# Designing a nanobody against a GMP synthase domain

The starting design is a 126-residue nanobody that sits, mainly through CDR2 and CDR3, on the glutamine amidotransferase domain of GMP synthase from Nitrososphaerota. All structures and binding effects here are computed, and only experiments could confirm them.

Target sequence: MLLLLDNGSIFTRQIADLLHAAGAIFRRVSPAELGPDDAARFDSYILSGRRRNDAAVNAFNSRIIRHALSRGKPLLGICYGAEIMALTLGGTIRRTGARRGYGSVRVHGDNPLCGGEVTVFESHSFEIARLAGPVVGLASSSACEHEMIHARGSKMYGTQFHPEMSDDGRGMIRRFLSV

Starting nanobody: QVQLVESGGGPVEAGGSLRLSCAASGRIDESYAFAWFRQAPGKEREFLSVLYWEWGLASIADSVKGRFTMSRDPAKITVYLQMNGLKPEDTAVYYCAAADSSRMSDARKPSEYADWGQGTQVTVSS

Predicted starting complex, target first:
Amino acid sequence: MLLLLDNGSIFTRQIADLLHAAGAIFRRVSPAELGPDDAARFDSYILSGRRRNDAAVNAFNSRIIRHALSRGKPLLGICYGAEIMALTLGGTIRRTGARRGYGSVRVHGDNPLCGGEVTVFESHSFEIARLAGPVVGLASSSACEHEMIHARGSKMYGTQFHPEMSDDGRGMIRRFLSV
Amino acid sequence: QVQLVESGGGPVEAGGSLRLSCAASGRIDESYAFAWFRQAPGKEREFLSVLYWEWGLASIADSVKGRFTMSRDPAKITVYLQMNGLKPEDTAVYYCAAADSSRMSDARKPSEYADWGQGTQVTVSS
């Protein structure tokens, strides 16, 4: 069973609609609806973006990321979810000017989710700055060096963009379901 | 324009624990990052951890992962470094640093930080 962790993104419904259409078996729940140990019962994870900063939500997402890494479980972090994945695994983040809109991303690392040049939707005011540990970059754009990240030896991926909001991106989510 | 005062250093036996504190004063912007560095004699300052004040979370350097953790107390405007399983090679002066993260390109580099404490000595005996 897949956990769609709803961190308060305005785009989480689009993720849920895609999962329903793909026939995925999942639960969509917020961090406030789960006890500390309940998230560990799931087989795979999608971490949504967020709208509001909340230190308890940050700690909860970080705990899921560490659990998924240690247990070899698939995880996809979207926007905030990718930023907190990078931070949790030893990388750094930085605040940027707000970025919103469609753009082109070049995929330069082999991966099961996408390749070539893809059109994606961006909506963020933070970005991943430096990667560390097993985390490598898979894709970049003219504005953002780390549009997509992967922890080597794991089934964990992160996208700075919102894949749920474009045709190419929805394809990435569908392929993530088979990782 | 943040003043930083470290405390909690001192002698400790190998395998022991210490908690370092860094009390901050002045105006703390939500975009501030706080870091711990250490410097052993004859070596460059080594990055240990950075905490993003707005996020309440820290990233920890691989060299101390599993032994060191960083946290904050927003009411006291204080960051902490909890050090467990201390080894003689952890002997160093430990520094707290702060800067506006919106202007950082690499939070692991000492040159990114505008404000520094005076440091606190940690000495780990065998």

Numbering runs sequentially along each chain, without an antibody scheme. In CDR2, the binder's Tyr52, Trp55 and Leu57 cover a largely hydrophobic target patch that includes Ile84, Leu87, Ile93 and Phe126. CDR3 lies beside the target's Arg94, Arg95 and Arg130. Each variant is built from and compared with the current lead, initially this design.

1. What happens with Y52S and D106F together? The binder's Tyr52 rests against target Leu87 and Ile93 and hydrogen-bonds to the Ile93 backbone, while Asp106 forms a salt bridge with target Arg130. Predicted affinity decreases sharply. The variant cannot be placed reliably on the target. Losing either the ring or the charge pair could be responsible, but their effects cannot be separated here.

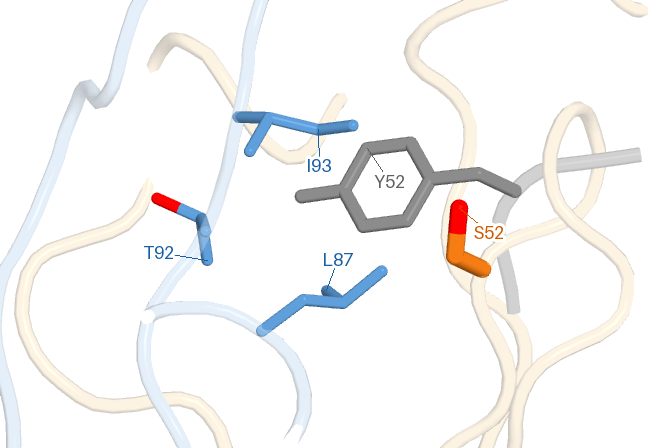
Y52S near target Leu87, Thr92 and Ile93, with the old side chain gray, the new one orange and target residues blue. These views use one predicted model apiece and draw its polar contacts as dashes; the text follows the consensus of the predictions, so the two can differ.

2. How does S59H fare? The binder's Ser59 lies against target Leu87 and Gly90 and hydrogen-bonds to the backbone of Gly91. This variant ranks lower. Its binding position is uncertain, but a histidine ring may be too bulky where a small hydroxyl approaches the target's main chain.

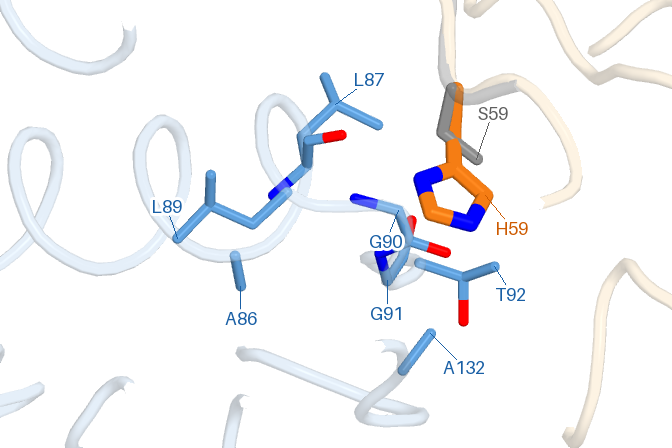
S59H, overlaid on the earlier pose, near target Leu87, Gly90 and Gly91.

3. What does S31K do in CDR1? Ser31 touches the target's Arg95. The variant is expected to be a much weaker binder. No dependable complex emerges, and repulsion between the new lysine and Arg95 is a plausible cause.

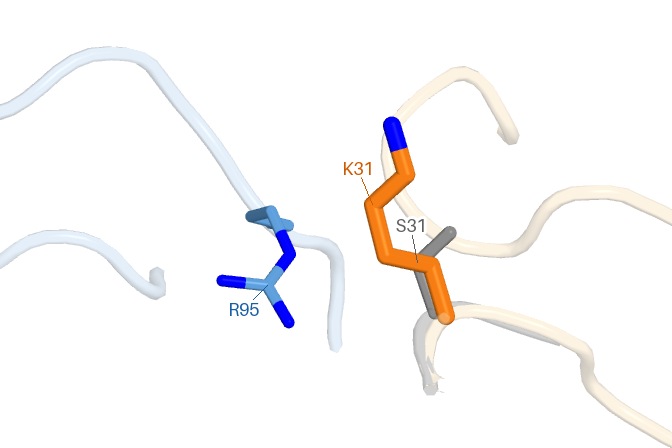
S31K, overlaid on the earlier pose, beside target Arg95.

4. What follows from R108W in CDR3? Arg108 donates a hydrogen bond to the backbone of target Gly90. Predicted affinity increases greatly, and the variant becomes the current lead. Trp108 gives up that bond and lies against target Arg130 and Ala132. The replacement probably helps twice, by removing a positive charge near Arg130 and by offering a broad aromatic face, a good partner for arginine.

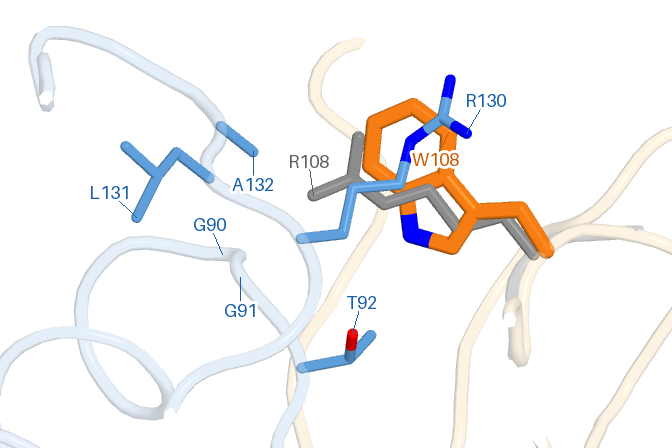
R108W near target Gly90, Arg130 and Ala132.

5. Does S102Q make a difference? The binder's Ser102 sits against target Arg95. Predicted affinity is essentially unchanged, so serine stays. Glutamine touches the same arginine, while binder Glu54 loses its packing against target Asn53. The longer polar side chain appears to add little.

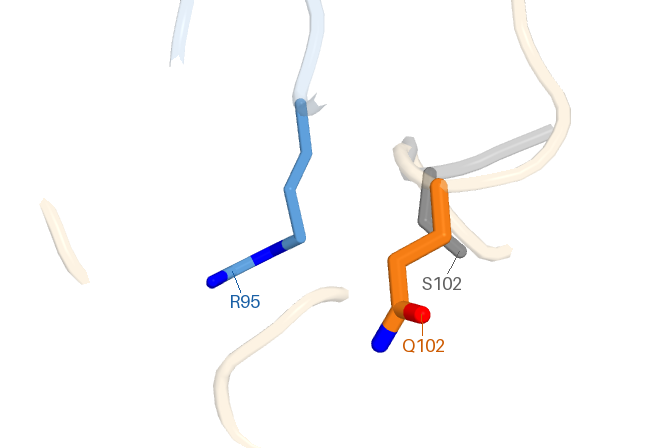
S102Q beside target Arg95.

6. What is the effect of Y52M? Tyr52 contacts target Leu87 and Ile93 and bonds to the latter's backbone. The variant ranks far below the current lead. Met52 touches Ile93 and Phe126 but loses Leu87 and the hydrogen bond. Other contacts shift too, with target Arg95 switching its salt bridge from binder Glu54 to Glu30. A flexible hydrophobic chain seems a poor substitute for a rigid ring bearing a hydroxyl.

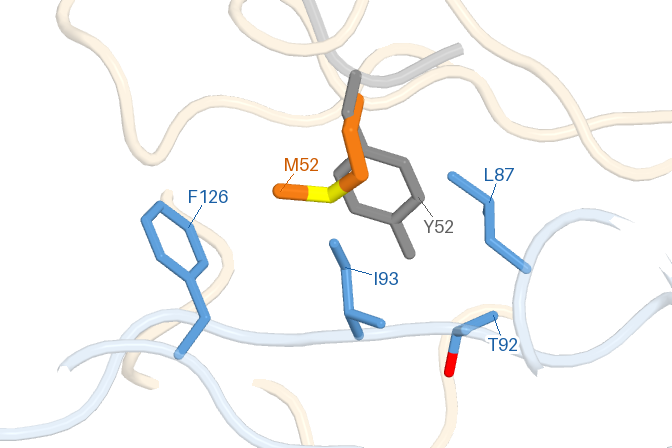
Y52M among target Leu87, Ile93 and Phe126.

7. How does E54Y compare? The binder's Glu54 touches target Asn53, bonds to it through its own backbone, and pairs with target Arg95. Predicted affinity decreases. Tyr54 keeps the Asn53 contacts and reaches target Phe126, but the salt bridge goes, as does the bond from binder Tyr52 to target Ile93. CDR3 also loses contacts with Arg94 and Arg95, suggesting that the large ring nudges the wider interface out of place.

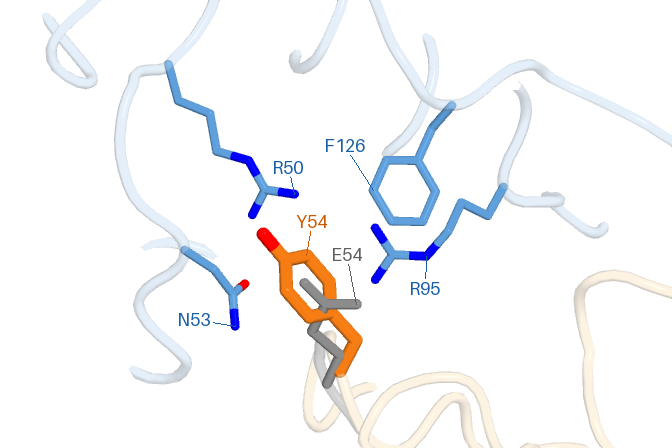
E54Y near target Asn53, Arg95 and Phe126.

8. And what about E54D? This replacement shortens the same glutamate, which reaches both Asn53 and Arg95 on the target. The variant ranks higher and becomes the current lead, carrying E54D alongside R108W. Asp54 keeps the backbone bond to Asn53 and adds a side-chain hydrogen bond to it, while the packing against Asn53 and the salt bridge disappear. That bridge thus seems dispensable, and a compact polar group may simply fit better.

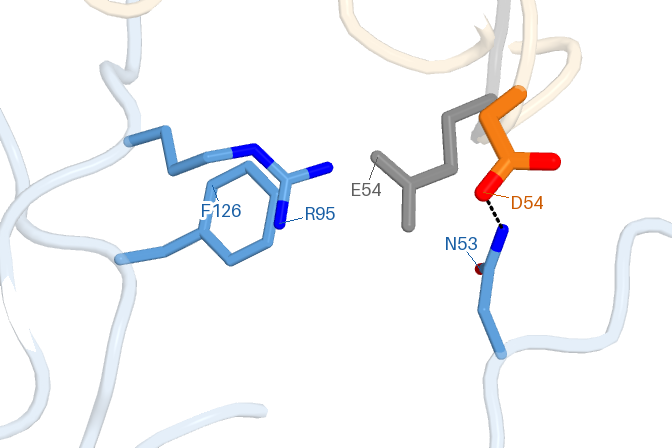
E54D near target Asn53, Arg95 and Phe126.

9. What happens when W108R restores the original residue? The binder's Trp108 lies against target Arg130 and Ala132. A much weaker binder is expected, and tryptophan is retained. The restored arginine brings its positive charge close to Arg130, which supports the idea that tryptophan both relieves repulsion and improves packing.

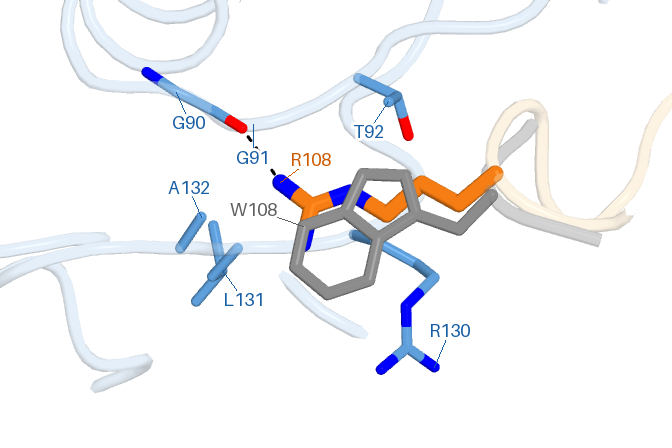
W108R near target Gly90, Arg130 and Ala132.

10. Where does S59L rank? Ser59 nestles against target Leu87 and Gly90, with its hydroxyl bonded to the Gly91 backbone. The variant ranks far lower. It has no trustworthy docked arrangement. Leucine cannot make the hydrogen bond and, like histidine, is larger than serine, so this spot probably calls for a small polar residue.

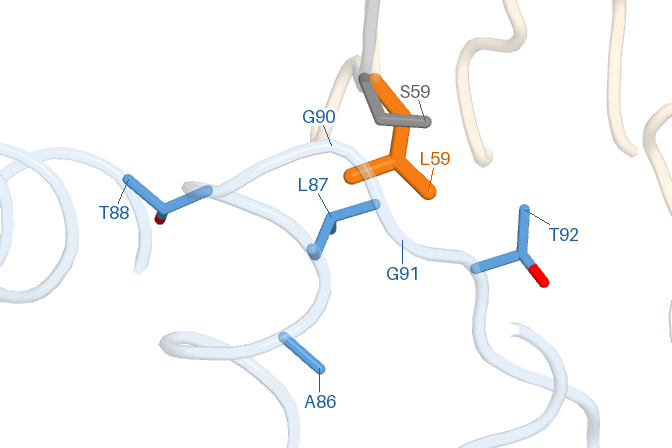
S59L, overlaid on the earlier pose, near target Leu87, Gly90 and Gly91.

11. What do W55T and A58L do together? The binder's Trp55 contacts target Arg50, Tyr80, Ile84, Ile93 and Phe126, and its backbone bonds to target Asn58. Binder Ala58 only grazes Leu87. Predicted affinity decreases steeply, and the binding geometry becomes uncertain. Threonine would leave much of the tryptophan's space empty, which is the likelier explanation, although A58L may contribute.

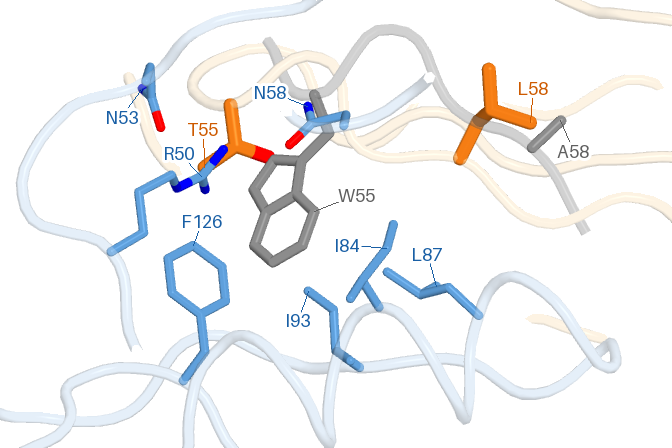
The W55T and A58L variant near target Arg50, Ile84, Leu87 and Phe126.

12. What does W55D do by itself? It exchanges the ring that meets target Tyr80, Ile84, Ile93 and Phe126 for a short acid. This design is expected to be a far weaker binder, and it finds no convincing placement. Although target Arg50 is nearby, a carboxylate is presumably costly to bury among nonpolar groups and too small to cover them.

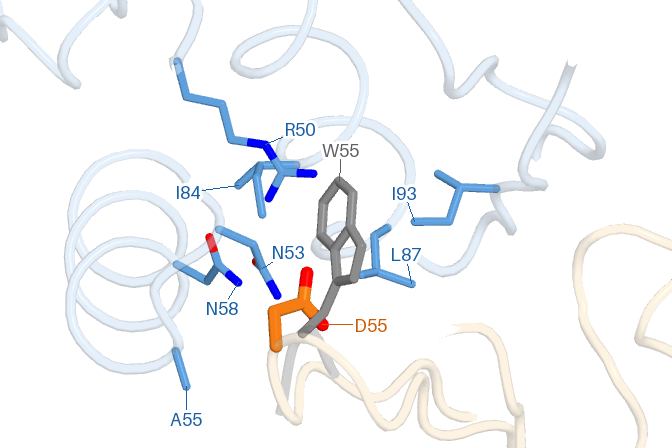
W55D, overlaid on the earlier pose, near target Arg50, Asn58, Ile84 and Ile93.

13. How does the design respond to S101T? The binder's Ser101 makes only glancing contact with target Arg94 and Arg95. The variant ranks about level with the current lead and is not kept. Thr101 just brushes Arg95, so its extra methyl group apparently finds little to engage.

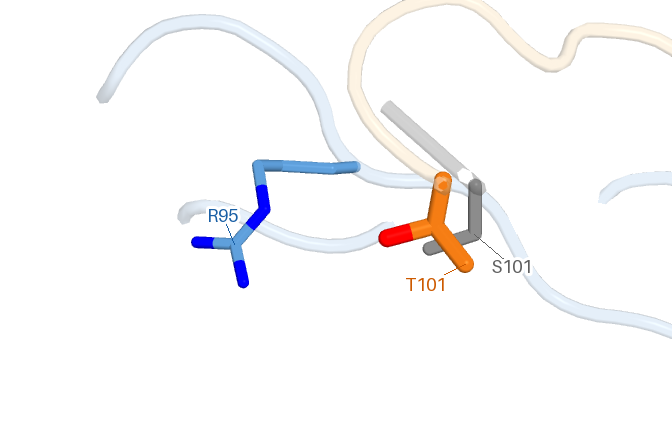
S101T beside target Arg95.

14. What comes of pairing W55R with S101D? Trp55 occupies the hydrophobic patch beside target Arg50, while Ser101 skims target Arg94 and Arg95. There is a large decrease in predicted affinity, with no reliable structure to inspect. Arginine at position 55 would put a positive charge near Arg50 and against nonpolar surface. That could account for the result, but the effect of S101D alone is unknown.

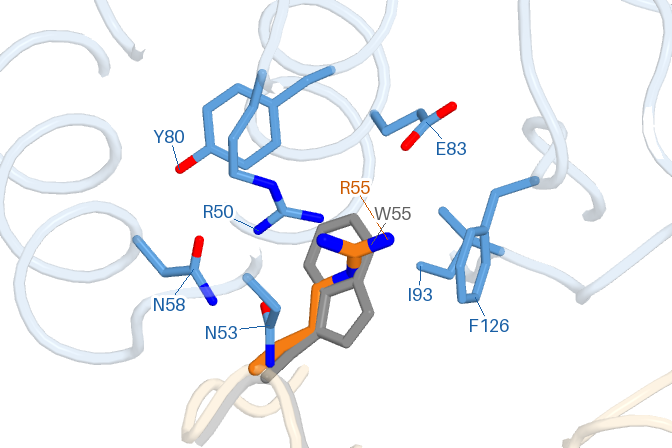
W55R among target Arg50, Tyr80, Glu83, Ile93 and Phe126.

15. What changes with Y52F? The binder's Tyr52 meets target Leu87 and Ile93 with its ring, and the Ile93 backbone with its hydroxyl. The variant ranks lower. Phe52 preserves the packing and also touches target Thr92, but the hydrogen bond is gone, and binder Ser59 loses contact with Leu87. The penalty is milder than for methionine, suggesting that both ring and hydroxyl matter.

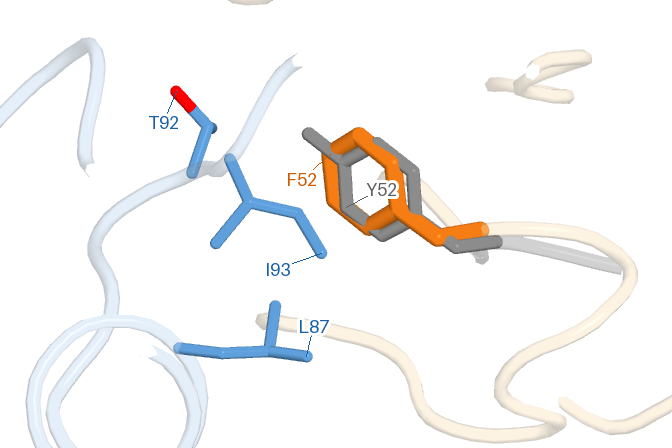
Y52F near target Leu87, Thr92 and Ile93.

16. How do A58Y and M104F perform together? The binder's Ala58 has marginal contact with target Leu87, as Met104 does with target Arg94. Predicted affinity increases, and both replacements are kept. Tyr58 still only grazes Leu87. The Phe104 backbone bonds to Arg94 in place of binder Ser105, and binder Ser101 gains a bond to the Arg95 backbone, while binder Lys65 loses one to target Leu89. CDR3 may settle better along this target strand, but neither replacement can be credited alone.

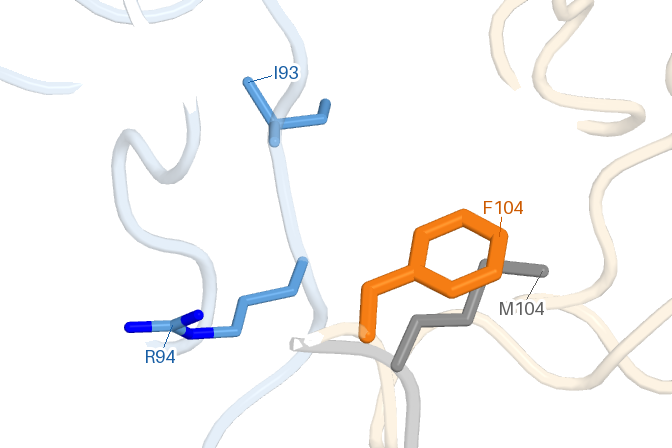
M104F beside target Ile93 and Arg94.

The best design overall combines E54D, A58Y, M104F and R108W. It ranks far higher than the starting nanobody, and its interface is predicted with confidence.

Final nanobody: QVQLVESGGGPVEAGGSLRLSCAASGRIDESYAFAWFRQAPGKEREFLSVLYWDWGLYSIADSVKGRFTMSRDPAKITVYLQMNGLKPEDTAVYYCAAADSSRFSDAWKPSEYADWGQGTQVTVSS

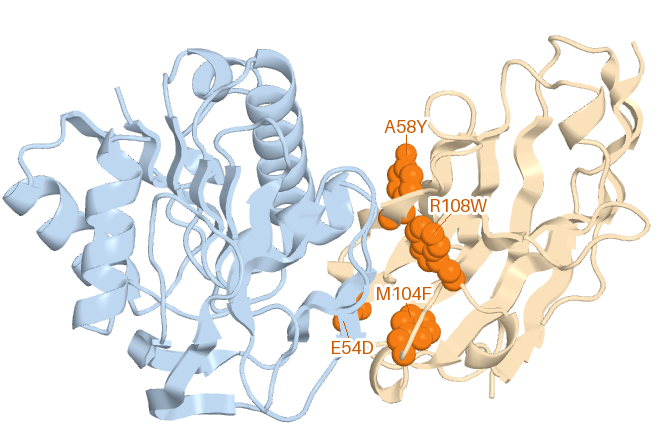
The whole final complex, with the target pale blue, the binder pale orange and side chains that differ from the start as orange spheres.

For this target, the predictions favor an aromatic core in CDR2. The binder's Trp55 covers the hydrophobic patch, flanked by Leu57, which is never varied, and Tyr52 supplies both a ring and a hydroxyl for target Ile93. Around that core, compact polar residues are preferred: serine at 59 against the target's Gly90 and Gly91, and aspartate at 54 beside its Asn53.

In CDR3, the predictions favor tryptophan at 108 against target Arg130 and Ala132, with binder Asp106 pairing with the same arginine. Phe104 and the CDR2 residue Tyr58 are supported only as a pair, and the polar replacements tried at 101 and 102 alone make little difference. The changes to avoid are positive charges near the target's arginines, as at binder positions 31 and 108, bulky side chains at 54 or 59, small or charged residues at 55, and loss of the ring or hydroxyl at 52.